Scientist: Which surface does this minibinder cover on the Roadblock/LAMTOR2 domain-containing protein from Hymenobacter?

The target sequence is: MQIPFLSQLQTLTGPPVNKIVGVAPAGPVRLAAEQILQHVLRGLPELLAAAVGQIASGQLLASYTTSRDFNPAKIIGFNAEVIRQQRQSMQALQLPPDEQLTELLITLRTQLHLLRLLPDGQRFLYVAVDCRDTNLGIAREVMRTCET

The 69-residue starting binder is: SAEMEKLKRFLIKYAESFLRRLVRQGEITPQQAEEIKAAFMAWLAEQNDISQDELIKQSLPYIRNAINQ

Here is the predicted structure of the unmutated complex.
């Protein structure tokens, strides 16, 4: 019996919880995503999950989760698709070019899911919080101030 | 107004949760957390003639800057 590679173990058990996990290759892209998550955690310490992703590719760059029930790679992949579809819908509806998508606010029974497009228009920040623990205005302001 | 007072109560709850996490992580002491909370509540009580959005925008840096004191 061979011990599997670390990547196989990560696939079987998922990423560590209660830690920021860099996923992009080491370098400026990963560091920037990790810094965004550090900012979010300082401002929303009771969040359930957060992640930074690429809109076009659906690539996960960095993540933070509080439970192994969260799958940040799937979360980013599906939500990148949601963003792409919303942009396509806005184009099909012929909205003016200066009417750009900035955020999506998704209300579930017990959770708020917030997606915010980052200033480069190519990445987005995903945050999940418990509705009972978070004011929407506070969460939106924390996410808005995630620069760099 | 009633809505502004509700927001202030939410901001205090937010500050409590934020500070409780920092105590749990060993970043500040429980005494420091209580002092920061008390200062924030006093500052909130003096905020008049301010929009809800502006109060939120000023409150978040206040809490964070107090930690660096």
């Amino acid at each position: 019996m061979q011990i599997p590679f670390l990547s196989q173990l990560q696939t079987l058990t998922g990423p560590p919880v209660n830690k920021i996990v860099g996923v992009a290759p080491a370098g400026p892209v990963r560091l920037a995503a990790e810094q965004i998550l550090q900012h979010v955690l300082r401002g929303l310490p009771e969040l359930l999950a957060a992640a930074v992703g690429q809109i076009a590719s659906g690539q996960l760059l960095a993540s933070y989760t509080t439970s192994r029930d969260f799958n940040p790679a799937k979360i980013i992949g599906f939500n990148a698709e949601v963003i792409r579809q919303q942009r396509q819908s806005m184009q099909a509806l012929q909205l003016p070019p200066d009417e750009q998508l900035t955020e999506l606010l998704i209300t579930l029974r017990t959770q708020l899911h917030l997606l915010r497009l980052l200033p480069d228009g190519q990445r987005f920040l995903y945050v999940a919080v418990d509705c009972r623990d978070t004011n929407l205005g506070i969460a939106r302001e924390v996410m808005r101030t995630c620069e760099t | 107004s009633a809505e502004m007072e509700k927001l202030k109560r939410f901001l205090i709850k937010y500050a409590e949760s934020f500070l409780r996490r920092l105590v749990r992580q060993g970043e500040i002491t429980p005494q420091q957390a209580e002092e920061i909370k008390a200062a924030f509540m006093a500052w909130l009580a003096e905020q008049n003639d301010i929009s809800q959005d502006e109060l939120i925008k000023q409150s978040l840096p206040y809490i964070r800057n107090a930690i660096n004191q």

Colleague: It covers two neighbouring stretches of the target, a helix end and loop from L41 to E46, and a mostly helical segment from R132 to R144. Binder helix 1 spans both, while helix 3 rests on the second. All structures and binding outcomes here are computed, and none has been checked by experiment. Each variant is built on the template, the best design so far.

Scientist: What does F18V do in binder helix 1?

Colleague: It is predicted to be harmless, with no real gain, so the template stays. F18 lies against target R42 and P45, while valine reaches only P45. The ring seems dispensable here.

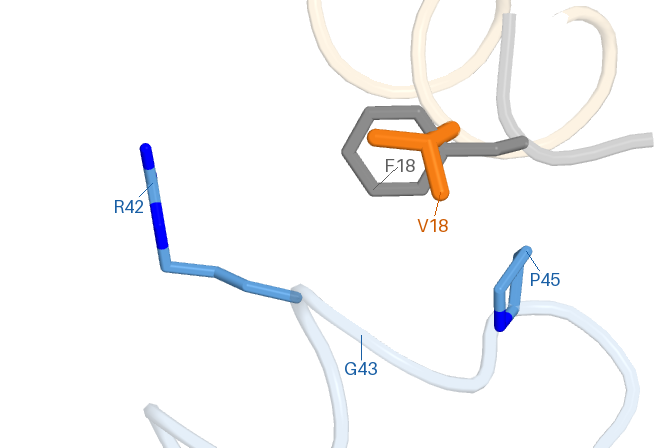
F18V beside target R42, G43 and P45, with the old side chain gray, the new one orange and target residues blue. These views use one predicted model apiece and draw its polar contacts as dashes; the text goes by what most predictions agree on, which may be fewer bonds.

Scientist: And Y14F with R20K, on the same helix?

Colleague: Predicted binding is weaker. Y14 touches target G43 and I138 and hydrogen-bonds to the G43 backbone, whereas R20 has no lasting partner. Losing the tyrosine hydroxyl is a plausible cause, but the variant cannot be placed reliably and neither replacement is isolated.

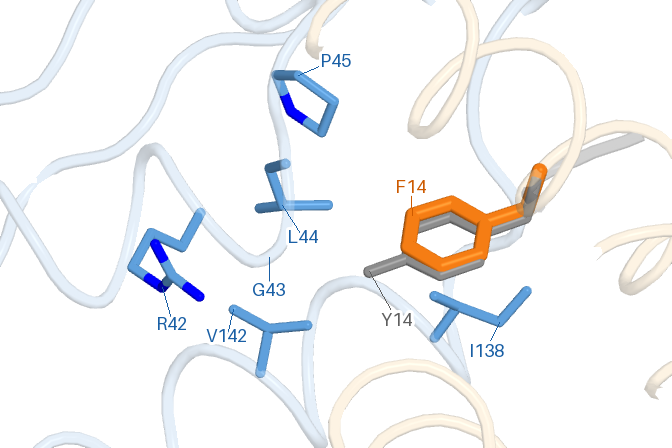
Y14F overlaid on the template's pose, near target G43 and I138.

Scientist: What about F10L in helix 1 with I56A in helix 3?

Colleague: Predicted affinity decreases. F10 rests on target T134 and N135, and I56 on G137, I138 and E141. Alanine may leave that second patch underfilled, although the new contacts are uncertain and either change could matter.

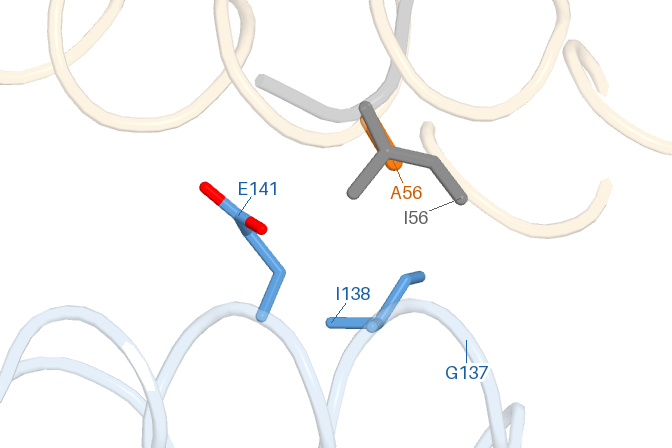
I56A overlaid on the template's pose, with target G137, I138 and E141.

Scientist: How does F10D fare?

Colleague: Predicted affinity increases greatly, and this becomes the template. Aspartate gives up the ring's contact with target T134 but stays against N135 and hydrogen-bonds to it. A small polar group probably suits that loop amide better. Binder F18 also loses touch with target P45.

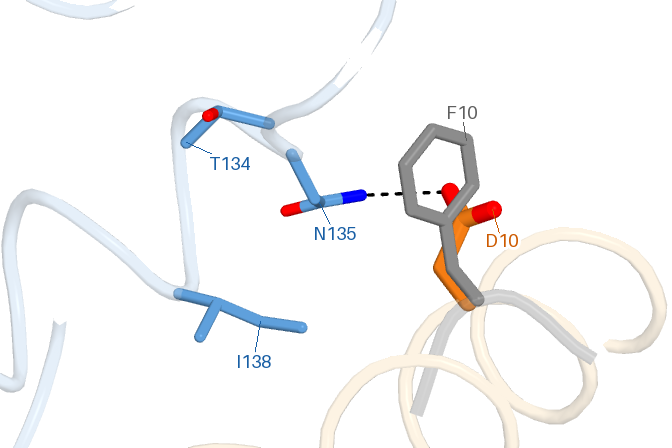
F10D beside target T134, N135 and I138.

Scientist: What happens with D10V and, in helix 3, K57S?

Colleague: The pair is predicted to be harmful. Valine still touches target N135 but cannot keep the hydrogen bond. Serine removes a positive charge near target R144, yet hardly reaches E141, where lysine rests. Either lost interaction could be responsible.

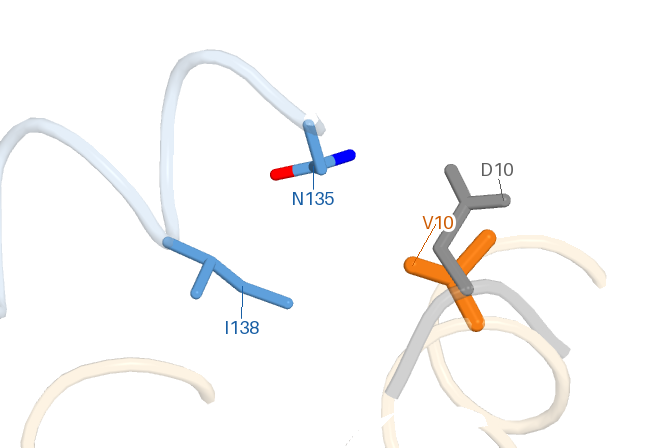
D10V beside target N135 and I138.

Scientist: And L7M with Y14E, both in helix 1?

Colleague: Modelled binding is much weaker, with no dependable placement. L7 only grazes target N135, so suspicion falls on position 14. Glutamate would bring a charge beside nonpolar target I138 and could not donate a hydrogen bond to the G43 backbone.

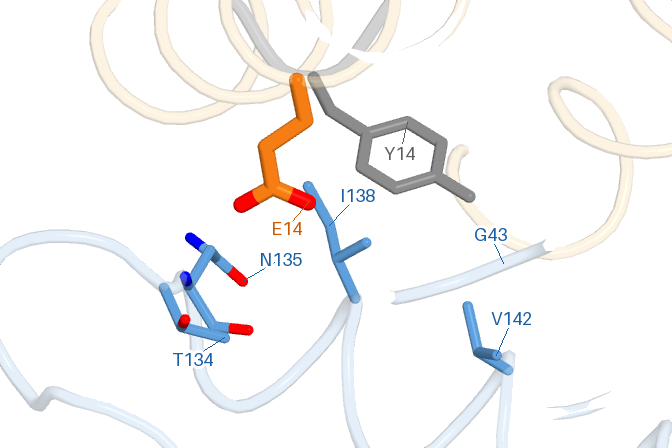
Y14E overlaid on the template's pose, near target G43, I138 and V142.

Scientist: Suppose F18V comes with R21Y, further along helix 1?

Colleague: Predicted binding is much stronger, and both enter the template. R21 touches target R42 and P45 and hydrogen-bonds to the R42 backbone. Tyrosine drops that bond but spreads across L41, R42 and P45, while position 18 shifts from R42 to P45. Binder E27 gains a salt bridge to target R42, binder Y14 reaches V142, and binder K57 no longer sits close to R144. Since F18V alone changes little in the starting design, the new ring probably matters most, though the two may cooperate.

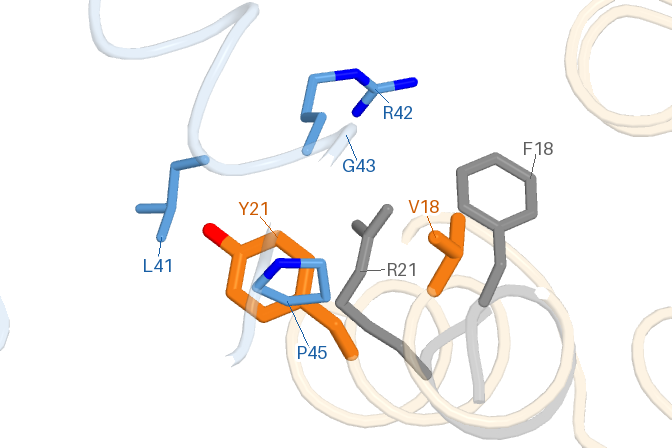
R21Y and F18V with target L41, R42, G43 and P45.

Scientist: What about Y14I with E27Q, in a binder loop?

Colleague: Predicted affinity decreases sharply, and the binding arrangement is uncertain. Isoleucine cannot reproduce tyrosine's hydrogen bond to target G43, and neutral glutamine cannot form the salt bridge to R42. Both losses may count.

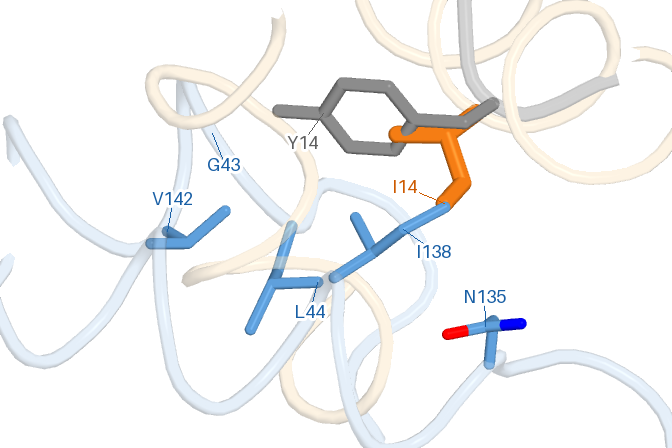
Y14I overlaid on the template's pose, near target G43, I138 and V142.

Scientist: And D10I by itself?

Colleague: That replacement is predicted to be harmful. Isoleucine touches target N135 without aspartate's hydrogen bond, and binder Y14 loses contact with V142. This suggests that N135 needs a polar partner.

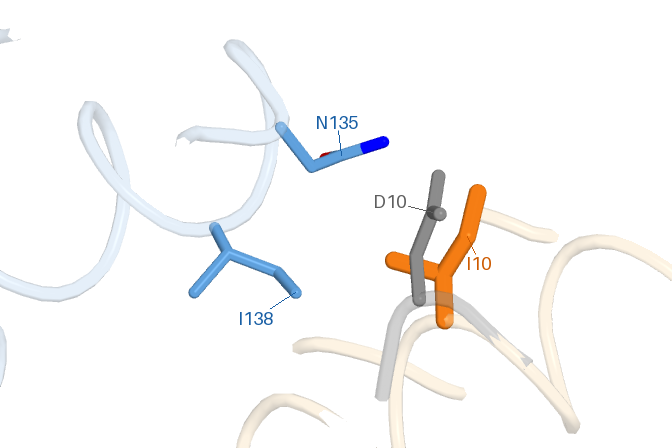
D10I beside target N135 and I138.

Scientist: How about D10M with Y14F?

Colleague: Expected binding is far weaker. Methionine stays against target N135, and phenylalanine against I138 and V142, but the hydrogen bonds to N135 and G43 both vanish, which probably explains much of the drop. Binder V18 also moves from target P45 to G43, and binder K57 leaves E141.

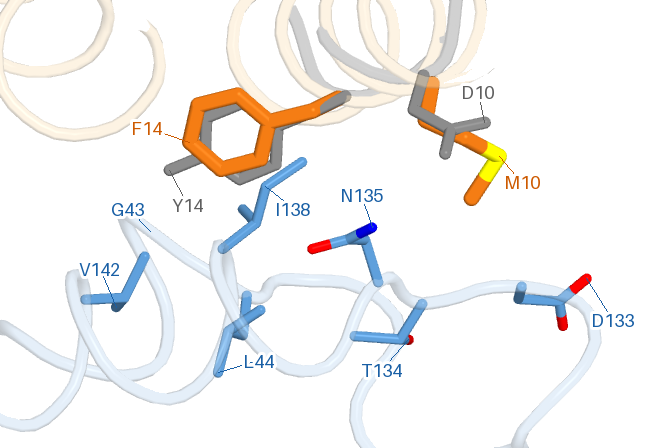
Y14F and D10M with target G43, N135, I138 and V142.

Scientist: What do L11F in helix 1 and L60F in helix 3 do?

Colleague: Together they are predicted to be very harmful. Position 11 keeps its contact with target I138, and position 60 adds I138 to its contacts with E141 and V142. Binder I56, however, loses I138. Two bulky rings may crowd a patch that leucines already fit.

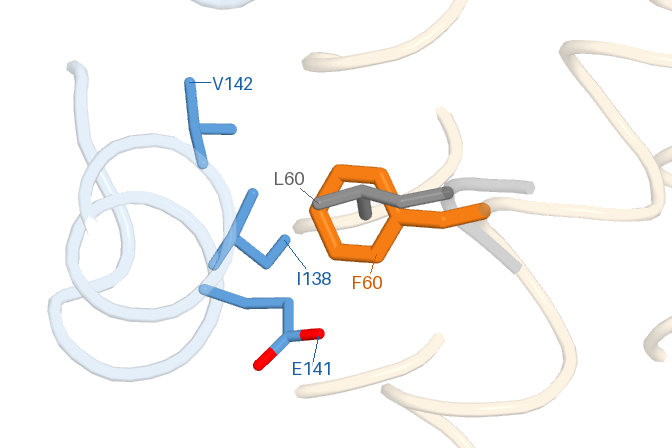
L60F beside target I138, E141 and V142.

Scientist: And E27W with K57G?

Colleague: Computed affinity decreases. Tryptophan lies against target R42 in place of the salt bridge, while glycine keeps almost none of lysine's contact with E141. Glycine may also loosen helix 3, but these effects cannot be separated.

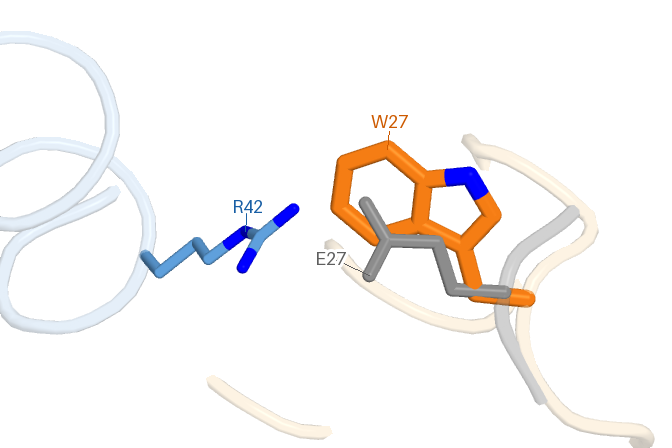
E27W beside target R42.

Scientist: What comes of E27Q with I56V?

Colleague: This variant has weaker predicted binding. Glutamine loses the salt bridge to target R42 and finds no stable substitute. The shorter valine keeps I138 and E141 but misses G137. Lost charge pairing, a looser fit or both could explain it.

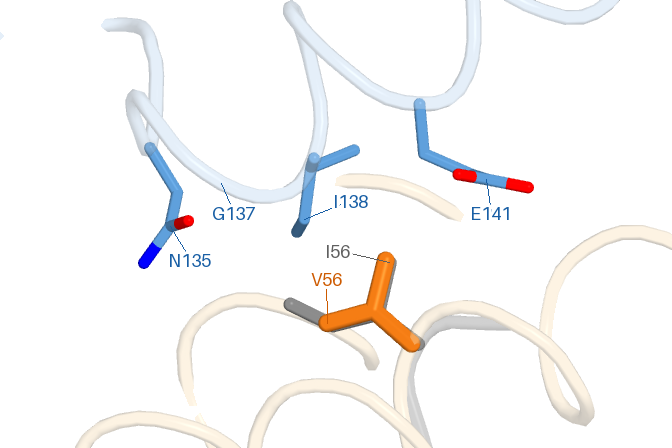
I56V beside target G137, I138 and E141.

Scientist: And I56Y alone?

Colleague: Predicted affinity decreases steeply. Tyrosine retains the contacts with target G137, I138 and E141 and even adds a hydrogen bond to N135, so the contacts do not explain the result. The ring may simply be too large to sit comfortably.

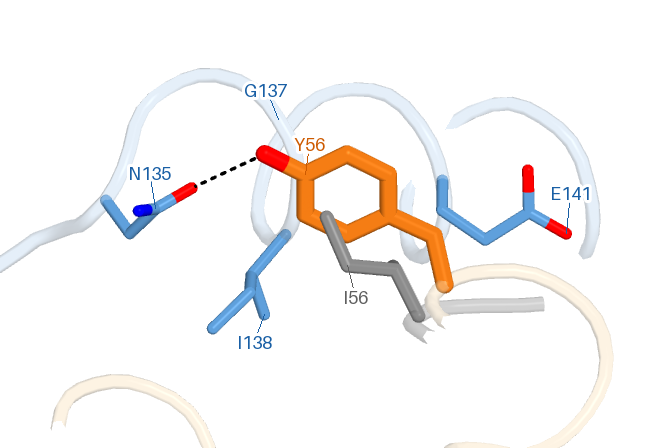
I56Y beside target N135, G137, I138 and E141.

Scientist: What about L11I with S17N, both in helix 1?

Colleague: Binding is predicted to be much weaker. Unlike leucine, isoleucine scarcely reaches target I138, while position 17 only brushes P45 and E46 before and after. Binder Y14 loses its G43 hydrogen bond and V142 contact, and binder V18 gains G43, suggesting that the helix sits differently.

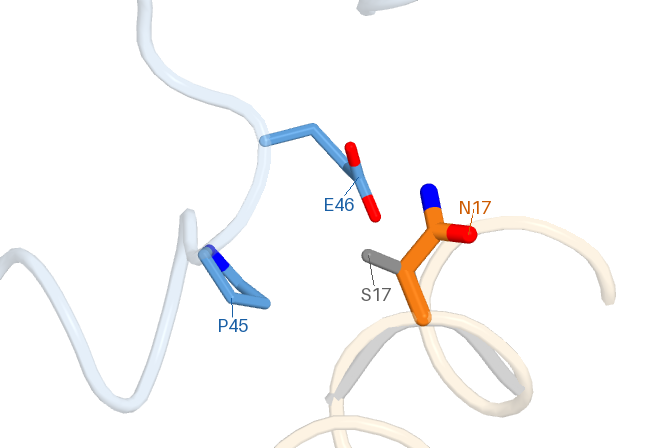
S17N beside target P45 and E46.

Scientist: How does V18W fare?

Colleague: It is predicted to be strongly harmful. Tryptophan trades valine's contact with target P45 for contact with R42 and a hydrogen bond to its backbone. Binder Y21 then loses R42, so the two rings may compete for space.

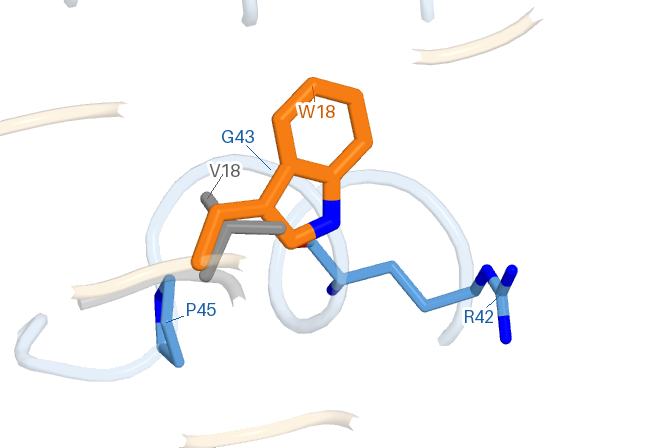
V18W beside target R42, G43 and P45.

Scientist: And L11V with E27M?

Colleague: There is a large decrease in predicted affinity. Valine still touches target I138, though perhaps less snugly than leucine. Methionine loses the R42 salt bridge and makes no persistent contact. Either replacement could contribute.

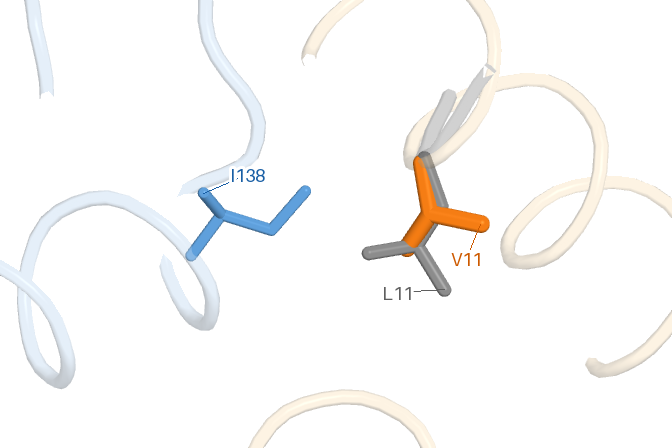
L11V beside target I138.

Scientist: What happens with Y14N and L22A, both in helix 1?

Colleague: Predicted affinity increases, and both join the template. Asparagine keeps the hydrogen bond to the target G43 backbone and the I138 contact, though it loses tyrosine's packing against G43 and V142. L22 only skims target R42, and alanine has no steady partner. Binder S17 now meets P45 and binder V18 meets G43, so smaller side chains may let the helix settle closer. The gain comes despite binder E27 losing its salt bridge and binder K57 returning near target R144. Neither replacement can take sole credit.

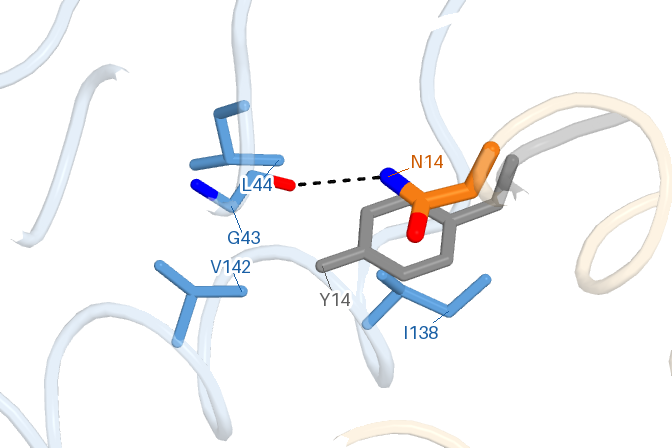
Y14N beside target G43, L44, I138 and V142.

Scientist: Which design comes out best overall?

Colleague: That variant, which carries F10D, Y14N, F18V, R21Y and L22A. Its predicted binding is much stronger than the starting binder's, and its interface is modelled with confidence.

Its sequence is: SAEMEKLKRDLIKNAESVLRYAVRQGEITPQQAEEIKAAFMAWLAEQNDISQDELIKQSLPYIRNAINQ

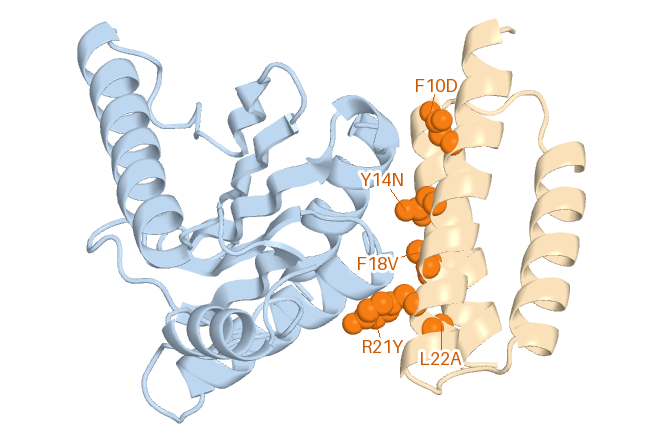
The final complex, with the target pale blue, the binder pale orange and side chains that differ from the start as orange spheres.

Scientist: So what does this target want from a binder?

Colleague: The predictions favor two polar anchors on helix 1: aspartate at 10 for target N135, and a hydrogen-bond donor at 14, asparagine or tyrosine, for the G43 backbone. They favor a compact valine at 18 beside tyrosine at 21, which covers target L41, R42 and P45. Medium aliphatic side chains, binder L11, I56 and L60, suit the patch around target I138, E141 and V142.

At the edge, binder R20 forms a salt bridge with target E46, while binder K57 and R64 rest on E141 and R42 despite nearby positive charge. No variant isolates their value, and the best design does without the E27 salt bridge.

The predictions argue against nonpolar residues at 10 and 14, glutamate at 14, tryptophan at 18 and tyrosine at 56. Paired replacements also caution against shrinking 56 or 57, or reshaping the leucines at 11 and 60. An extra hydrogen bond does not appear to rescue a side chain that is too big for its place.